# Antibody substitutions against a Bdellovibrionales acylphosphatase

The target was an acylphosphatase from unclassified Bdellovibrionales, possibly a single domain of the protein.

Target sequence: MQCFKFVVSGRVQGVCFRASTVRFVTKTHLNIRGYVKNVSNGDVEVLAQGDSESLDVLHGWLKKGPPLAKVLSVKVVKIDSFCNYDDFKITY

Starting antibody Fv, numbered sequentially along each chain: VH: EVKLEESGGGLVQPGGSMKLSCAASGFRFSYRTMDWVRQSPEKGLEWVAEIGDPFHDFAIHYAESVKGRFTVSRDDSKSSVYLQMNSLRAEDTGIYYCSGSYFKYWGQGTLVTVSA VL: QVVLTQSPGIMSASPGEKVTITCSASSSVYDIYWFQQKPGTSPKLWIYSTSMLESGVPARFRGSGSGTSYSLTISRMEAEDAATYYCQQNFGYPHTFGGGTKLEIK

Predicted starting complex, target first:
Amino acid sequence: MQCFKFVVSGRVQGVCFRASTVRFVTKTHLNIRGYVKNVSNGDVEVLAQGDSESLDVLHGWLKKGPPLAKVLSVKVVKIDSFCNYDDFKITY
Amino acid sequence: EVKLEESGGGLVQPGGSMKLSCAASGFRFSYRTMDWVRQSPEKGLEWVAEIGDPFHDFAIHYAESVKGRFTVSRDDSKSSVYLQMNSLRAEDTGIYYCSGSYFKYWGQGTLVTVSA
Amino acid sequence: QVVLTQSPGIMSASPGEKVTITCSASSSVYDIYWFQQKPGTSPKLWIYSTSMLESGVPARFRGSGSGTSYSLTISRMEAEDAATYYCQQNFGYPHTFGGGTKLEIK
Repeated sequence: MQCFKFVVSGRVQGVCFRASTVRFVTKTHLNIRGYVKNVSNGDVEVLAQGDSESLDVLHGWLKKGPPLAKVLSVKVVKIDSFCNYDDFKITY
Repeated sequence: EVKLEESGGGLVQPGGSMKLSCAASGFRFSYRTMDWVRQSPEKGLEWVAEIGDPFHDFAIHYAESVKGRFTVSRDDSKSSVYLQMNSLRAEDTGIYYCSGSYFKYWGQGTLVTVSA
Repeated sequence: QVVLTQSPGIMSASPGEKVTITCSASSSVYDIYWFQQKPGTSPKLWIYSTSMLESGVPARFRGSGSGTSYSLTISRMEAEDAATYYCQQNFGYPHTFGGGTKLEIK
């Protein structure tokens, strides 16, 4: 189990990005815990703890996002501290 | 263990056709974007085509140099990606790689030689 | 289309020497991937998201950069690092690769 932070930049707020990410994690049965939230600079932040394959699938989703999004980058930061989340949901 | 295995390469005359296959195993193929990349000594690595996952409506993109001549497709029930190549030219010669999950996984490649 | 220009095309380094390979983009990009390729093998993803090392990549490798200027650095050259390195952008279509940098051990 690893914990990564994904910072998604581009036209990514106001396009149902957060809701679509939660739906993707749920519908594909990814073993992912954490959150997705909007950041004040216009980015979307995803904190994800899971197995390597689930994180890989999520990373690939984030490079495109939902239909109305235009993703320009996905910055990845490995989190060395423990993430202690029970589910994956929108956070404010 | 992730494995991608290309097949179908060989010698073909200019103007001919050829179909490449890529069989995948060891990962959740149906969730992944798949790409074809070719390599030659003259041009190095050149991206050829991409076919997306079902959550992105299987969106397809081609390099300008192959548009109208090449068709990428996938069969998720067989965990396979295909590249139909028509109207082949000498400059299409190279090693063709199947690559998955935004270039994380690569096969060993299959050689395509277009020569009279 | 974004053209990626790598420099140098070929270089040699002695064991323990610091190595820097550059990748210059014709217009701003936001992320660069790096691949390692040894003769007779397929490319391997080496660095993604500009600075993240792929699993199994030695800690002596570092990726950095922004805008139009990116680099791959090896803090101390090892014989096993001799290979050709390619940069790539893959957020825009067409996806494009640099011309490669062949790194040789002295």

All structures and binding outcomes described here came from computation, and none was measured.

## Heavy-chain F55Q and light-chain Y93W

Combining heavy-chain F55Q with light-chain Y93W was predicted to be very harmful relative to the starting design, the first baseline. Phe55, in CDR-H2, had rested against target Phe24, Thr28 and Trp61, while Tyr93, in CDR-L3, had hydrogen-bonded to target Lys64. Polar glutamine plausibly suited the aromatic patch poorly, but the variant could not be docked reliably.

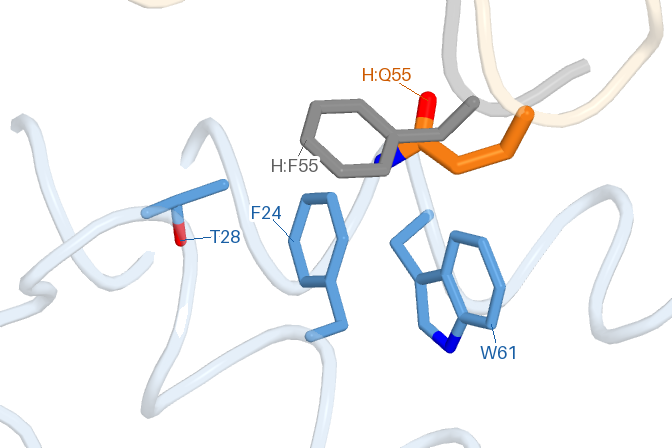
Heavy-chain F55Q overlaid on the baseline pose near target Phe24, Thr28 and Trp61, with the old side chain gray, the new one orange and target residues blue. The close-ups each come from a single predicted structure, whose polar contacts are dashed; the description keeps to bonds found in a majority of the models.

## Light-chain Y30W and Y48Q

Light-chain Y30W and Y48Q together were computed to be neutral. In CDR-L1, Trp30 kept tyrosine's contacts with target Leu72 and Ser73 and also reached Ser9. Framework Gln48 only grazed target His59 and Val76, where tyrosine had packed. Gains and losses may have canceled, and the baseline stood.

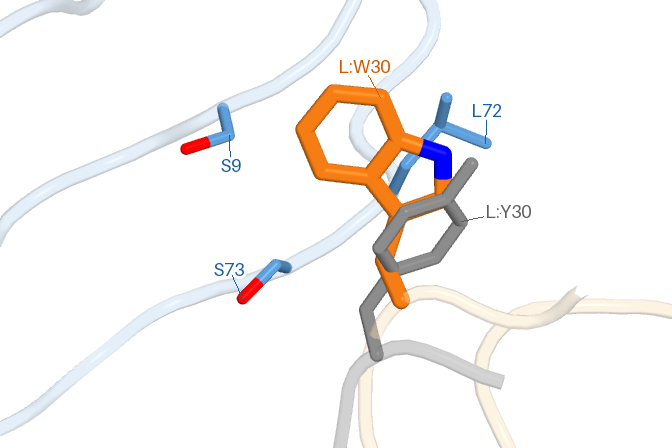
Light-chain Y30W beside target Ser9, Leu72 and Ser73.

## Heavy-chain F27Y, S101K and Y102R with light-chain N90H

The variant carrying heavy-chain F27Y, S101K and Y102R and light-chain N90H underperformed severely in silico. Phe27 and Ser101 had made little contact, but Tyr102, in CDR-H3, had covered target Gly60, Lys63 and Lys64, and Asn90 had hydrogen-bonded to Lys63. Added positive charge near these lysines may have been repulsive, although no dependable pose emerged.

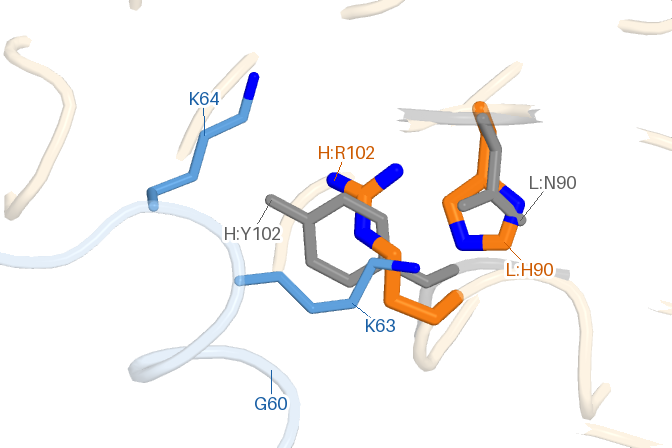
Heavy-chain Y102R and light-chain N90H overlaid on the baseline pose near target Gly60, Lys63 and Lys64.

## Light-chain Y93D

Light-chain Y93D was predicted to be harmless but brought no gain, so it was not kept. Aspartate lost the hydrogen bond to target Lys64 and formed no lasting contact despite its complementary charge. That bond appeared dispensable.

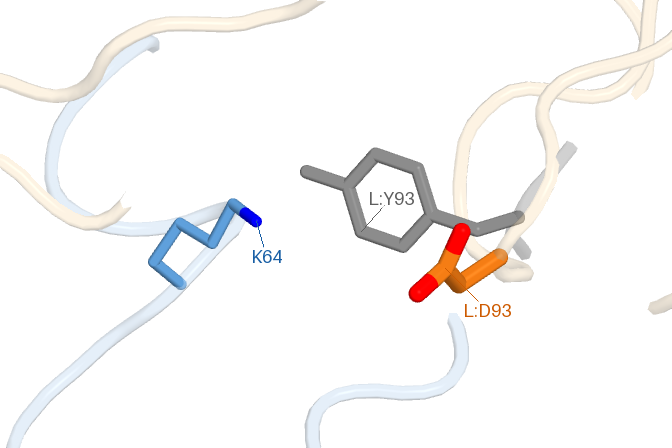
Light-chain Y93D near target Lys64.

## Heavy-chain Y105N

With heavy-chain Y105N, in CDR-H3, the design performed on a par with the baseline in silico, and tyrosine was retained. The hydrogen bond to target Asp56 disappeared, perhaps cheaply because heavy-chain Lys104 already paired with that carboxylate.

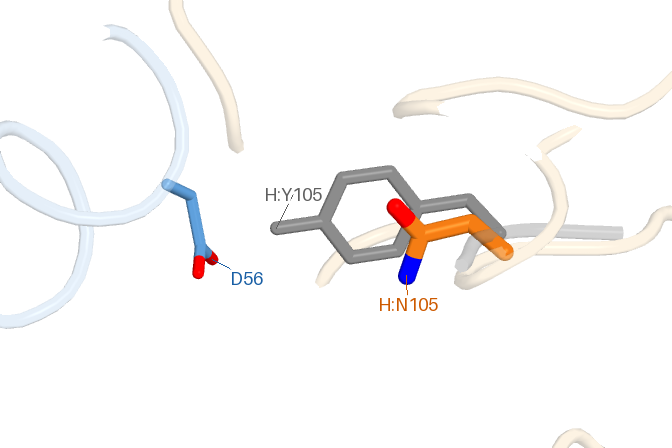
Heavy-chain Y105N near target Asp56.

## Heavy-chain F55L

Heavy-chain F55L alone was computed to be strongly unfavorable. Leucine still touched target Phe24 but lost Thr28 and Trp61. Hydrophobicity was apparently insufficient here, and a broad ring seemed necessary to span the two target aromatics.

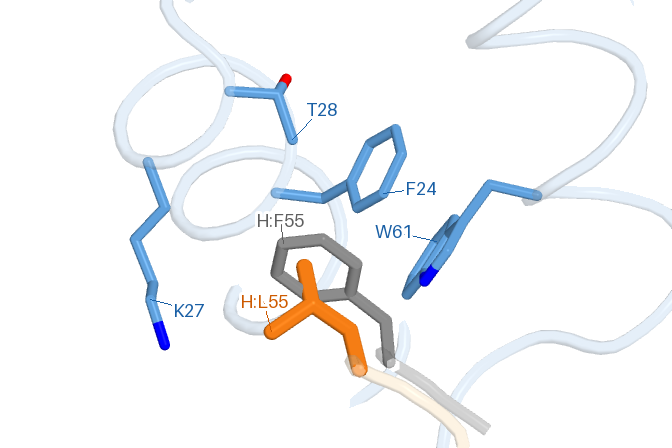
Heavy-chain F55L among target Phe24, Lys27, Thr28 and Trp61.

## Heavy-chain H56F and light-chain M52Q

Pairing heavy-chain H56F with light-chain M52Q was predicted to do substantial harm. His56 had lain against target Trp61 and Lys64 and hydrogen-bonded to the Gly65 backbone, a bond that a phenyl ring cannot make. Met52, in CDR-L2, had given target Val76 a nonpolar partner. The resulting pose was uncertain, and either substitution could have been responsible.

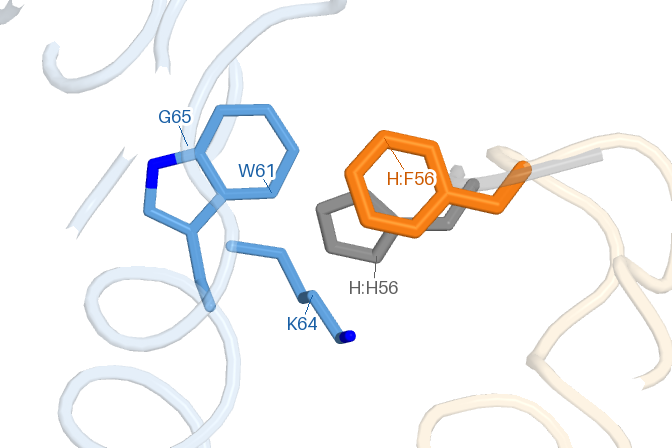
Heavy-chain H56F overlaid on the baseline pose near target Trp61, Lys64 and Gly65.

## Heavy-chain R32N

By itself, heavy-chain R32N underperformed by a wide margin in silico. Arg32, in CDR-H1, had formed a salt bridge with target Glu53 and leaned on Val57. With asparagine, no convincing complex was obtained, suggesting that this acidic stretch of helix called for arginine's reach, its charge or both.

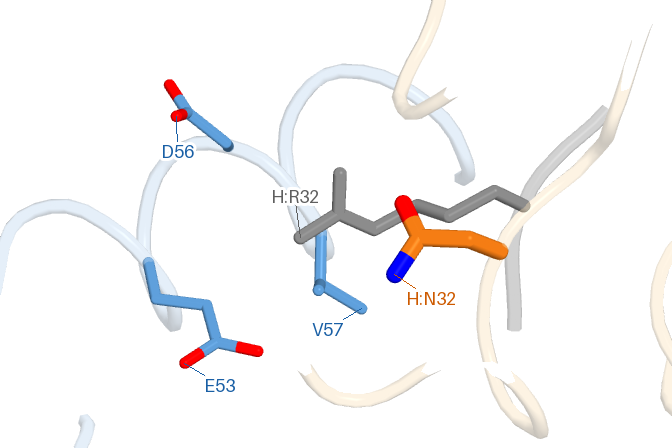
Heavy-chain R32N near target Glu53, Asp56 and Val57.

## Heavy-chain Y31L and H56Y

Heavy-chain Y31L and H56Y were jointly computed to be highly unfavorable. They removed the ring that had lain on target Thr28 and enlarged the one beside Trp61 and Lys64. Placement on the target became unreliable. Both replacements of His56 had now accompanied large setbacks, though neither was tested alone.

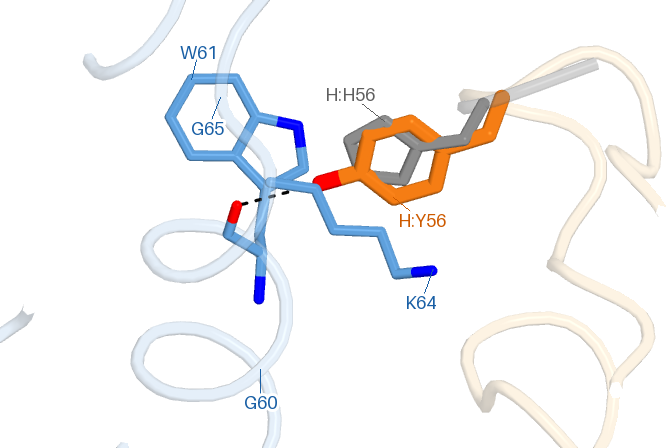
Heavy-chain H56Y near target Gly60, Trp61, Lys64 and Gly65.

## Heavy-chain D53P and F55Y with light-chain Y30N and M52V

A variant with heavy-chain D53P and F55Y and light-chain Y30N and M52V outperformed the baseline in silico, and all four substitutions were carried forward. Tyr55 lost target Thr28 but preserved the aromatic packing against Phe24 and Trp61. Asn30 stayed against target Ser73 and gained hydrogen bonds to the Leu72 backbone and, through its own backbone, to Lys75. Val52 maintained the contact with target Val76.

Pro53 had no stable contact but may have stiffened CDR-H2. The gain came even though heavy-chain His56 let go of target Trp61 and Gly65, and it could not be assigned to one substitution.

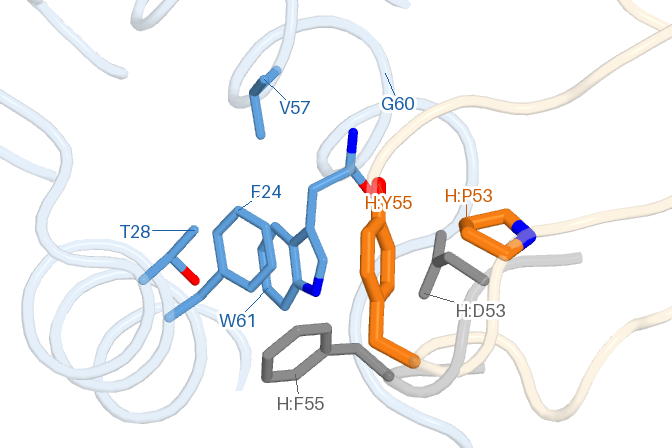
Heavy-chain F55Y and D53P with target Phe24, Thr28, Val57, Gly60 and Trp61.

## Heavy-chain G52D and Y102N

Adding heavy-chain G52D and Y102N was predicted to be helpful, and this variant became the baseline. Where glycine had offered nothing, Asp52 in CDR-H2 formed a salt bridge with target Lys64. Asn102 gave up tyrosine's packing on target Gly60 and Lys63, while heavy-chain His56 recovered its bond to the Gly65 backbone. The new charge pair was a plausible source of the gain, but it was not isolated.

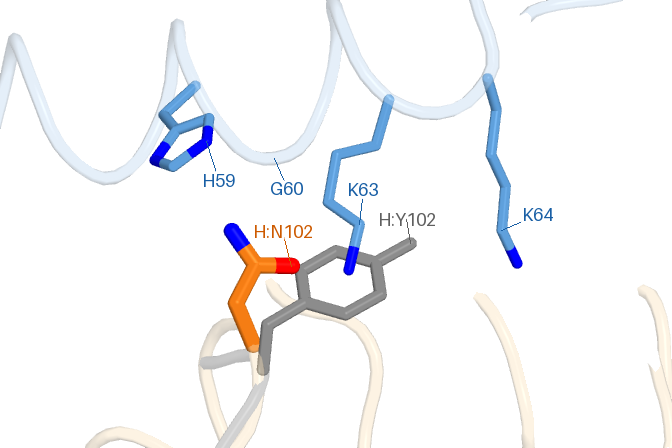
Heavy-chain Y102N near target His59, Gly60, Lys63 and Lys64.

## Light-chain N30P and Y48P

Two prolines, light-chain N30P and Y48P, were computed to be very unfavorable. Pro30 lost the hydrogen bond to the target Leu72 backbone, and Pro48 abandoned His59 and Val76. Since glutamine at position 48 had been tolerated with little contact, proline may also have distorted the antibody backbone.

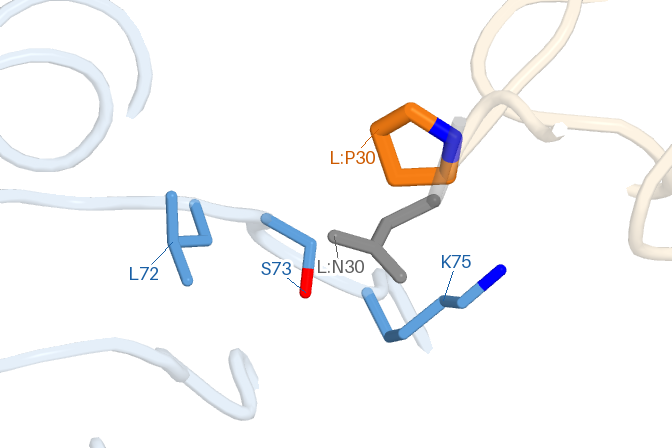
Light-chain N30P beside target Leu72, Ser73 and Lys75.

## Heavy-chain Y55P with light-chain D31S, Y48N and F91L

Heavy-chain Y55P with light-chain D31S, Y48N and F91L underperformed badly in silico. Pro55, like leucine earlier, touched target Phe24 but missed Trp61. Leu91, in CDR-L3, kept target Lys63, Leu72 and Ser73 but lost Val74. Asn48 gave up the packing on target His59 and Val76, and position 31 remained marginal. Removing three rings probably left too little surface buried.

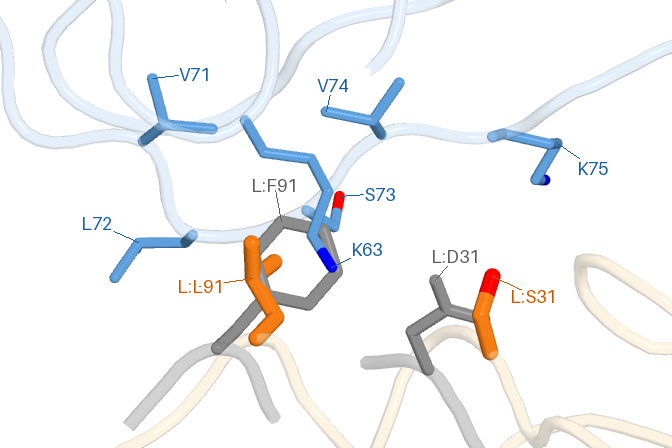
Light-chain F91L and D31S with target Lys63, Val71, Leu72, Ser73, Val74 and Lys75.

## Heavy-chain Y105T and light-chain Y33F

Heavy-chain Y105T and light-chain Y33F were predicted to be harmless and were left behind. In this baseline Tyr105 only brushed target Asp56, and Tyr33 only brushed His59 and Lys63. Neither replacement held a contact, but there had apparently been little to lose.

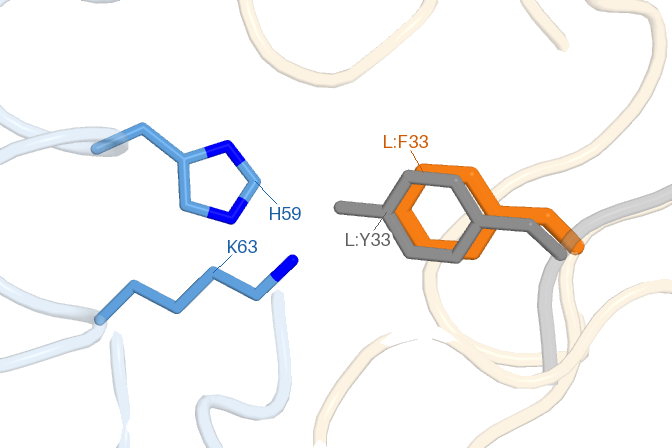
Light-chain Y33F near target His59 and Lys63.

## Light-chain S49F

The single substitution light-chain S49F, in CDR-L2, was computed to be favorable and entered the baseline. Serine had touched target Val76 and hydrogen-bonded to its backbone. Phenylalanine surrendered that bond but packed against Phe4, His59 and Val76, and covering this largely nonpolar patch between sheet and helix probably repaid the loss. Polar contacts shifted too: heavy-chain Asn102 bonded to target Lys63, while heavy-chain Glu50 lost a salt bridge to Lys64.

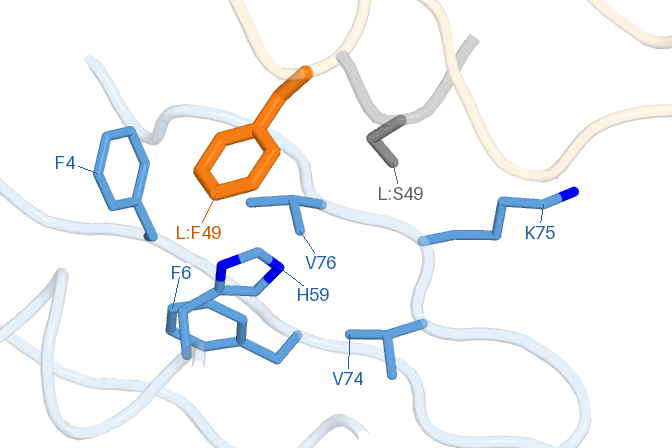
Light-chain S49F among target Phe4, Phe6, His59, Val74, Lys75 and Val76.

## Heavy-chain Y55F with light-chain N30Y, F49S and F91S

Three reversions, heavy-chain Y55F and light-chain N30Y and F49S, were combined with light-chain F91S and predicted to be harmful. Phe55 matched tyrosine's contacts, but Tyr30 lacked the bond that asparagine had come to make with the target Val74 backbone. Ser49 withdrew from target Phe4 and His59, and Ser91 gave up nearly all the packing on Lys63 and Leu72 through Val74. Reversing the helpful S49F likely contributed, though the cost could not be apportioned.

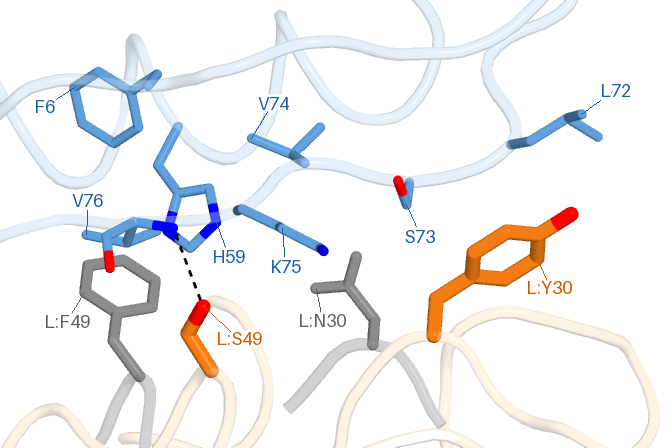
Light-chain F49S and N30Y with target Phe6, His59, Leu72, Ser73, Val74, Lys75 and Val76.

## Heavy-chain Y31R, Y55L, S101A and K104L

Heavy-chain Y31R, Y55L, S101A and K104L together underperformed sharply in silico. Tyr31 had packed on target Thr28 and Val57, Tyr55 had spanned Phe24 and Trp61, and Lys104 had bonded to Ser52 and Asp56. Ser101 had scarcely participated. No trustworthy pose resulted, and leucine at position 55, already damaging alone, may have sufficed to explain the outcome.

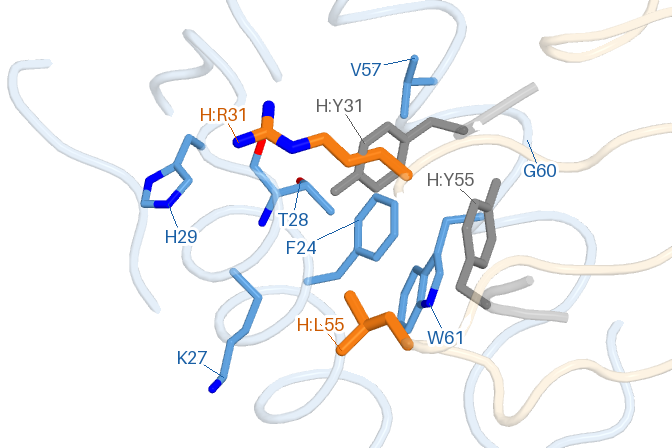
Heavy-chain Y55L and Y31R with target Phe24, Lys27, Thr28, His29, Val57, Gly60 and Trp61.

## The resulting design and the target's preferences

The best design carried heavy-chain G52D, D53P, F55Y and Y102N and light-chain Y30N, S49F and M52V. It greatly outperformed the starting antibody in silico, with a confidently modelled interface.

Final sequences: VH: EVKLEESGGGLVQPGGSMKLSCAASGFRFSYRTMDWVRQSPEKGLEWVAEIDPPYHDFAIHYAESVKGRFTVSRDDSKSSVYLQMNSLRAEDTGIYYCSGSNFKYWGQGTLVTVSA VL: QVVLTQSPGIMSASPGEKVTITCSASSSVNDIYWFQQKPGTSPKLWIYFTSVLESGVPARFRGSGSGTSYSLTISRMEAEDAATYYCQQNFGYPHTFGGGTKLEIK

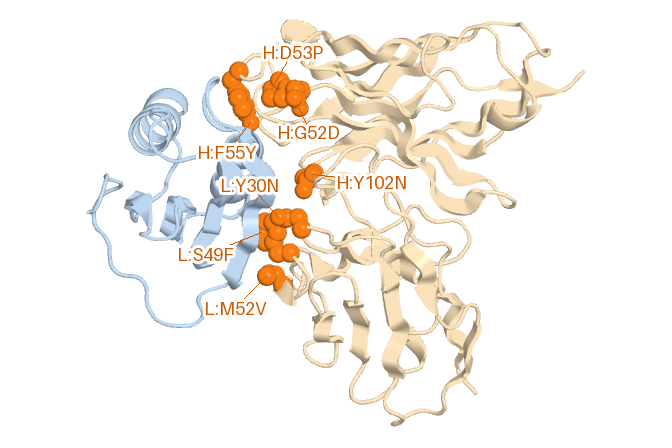
The final complex, with the target pale blue, the antibody pale orange and side chains that differ from the start shown as orange spheres.

The predictions favored aromatic rings on the target's nonpolar patches: tyrosine or phenylalanine at heavy-chain 55 against Phe24 and Trp61, and phenylalanine at light-chain 49 against Phe4, His59 and Val76. Less directly, they supported keeping light-chain Phe91 over target Lys63 and Leu72 through Val74, along with heavy-chain Tyr31 and His56, all of which were only replaced in combinations.

Around these rings, the predictions favored complementary polar groups. Heavy-chain Arg32, which ended up against target Asp56 and Val57, had the clearest support. The best design also paired heavy-chain Lys104 with target Asp56, heavy-chain Asp52 with Lys64, heavy-chain Asn102 with Lys63, and light-chain Asn30 with the backbone of the Val74 strand. Heavy-chain 105 and light-chain 33 and 93 appeared permissive.

The computed outcomes argued most firmly against a nonaromatic residue at heavy-chain 55 and a short, neutral replacement for heavy-chain Arg32. More tentatively, they disfavored prolines at light-chain 30 and 48 and extra positive charge facing target Lys63 and Lys64.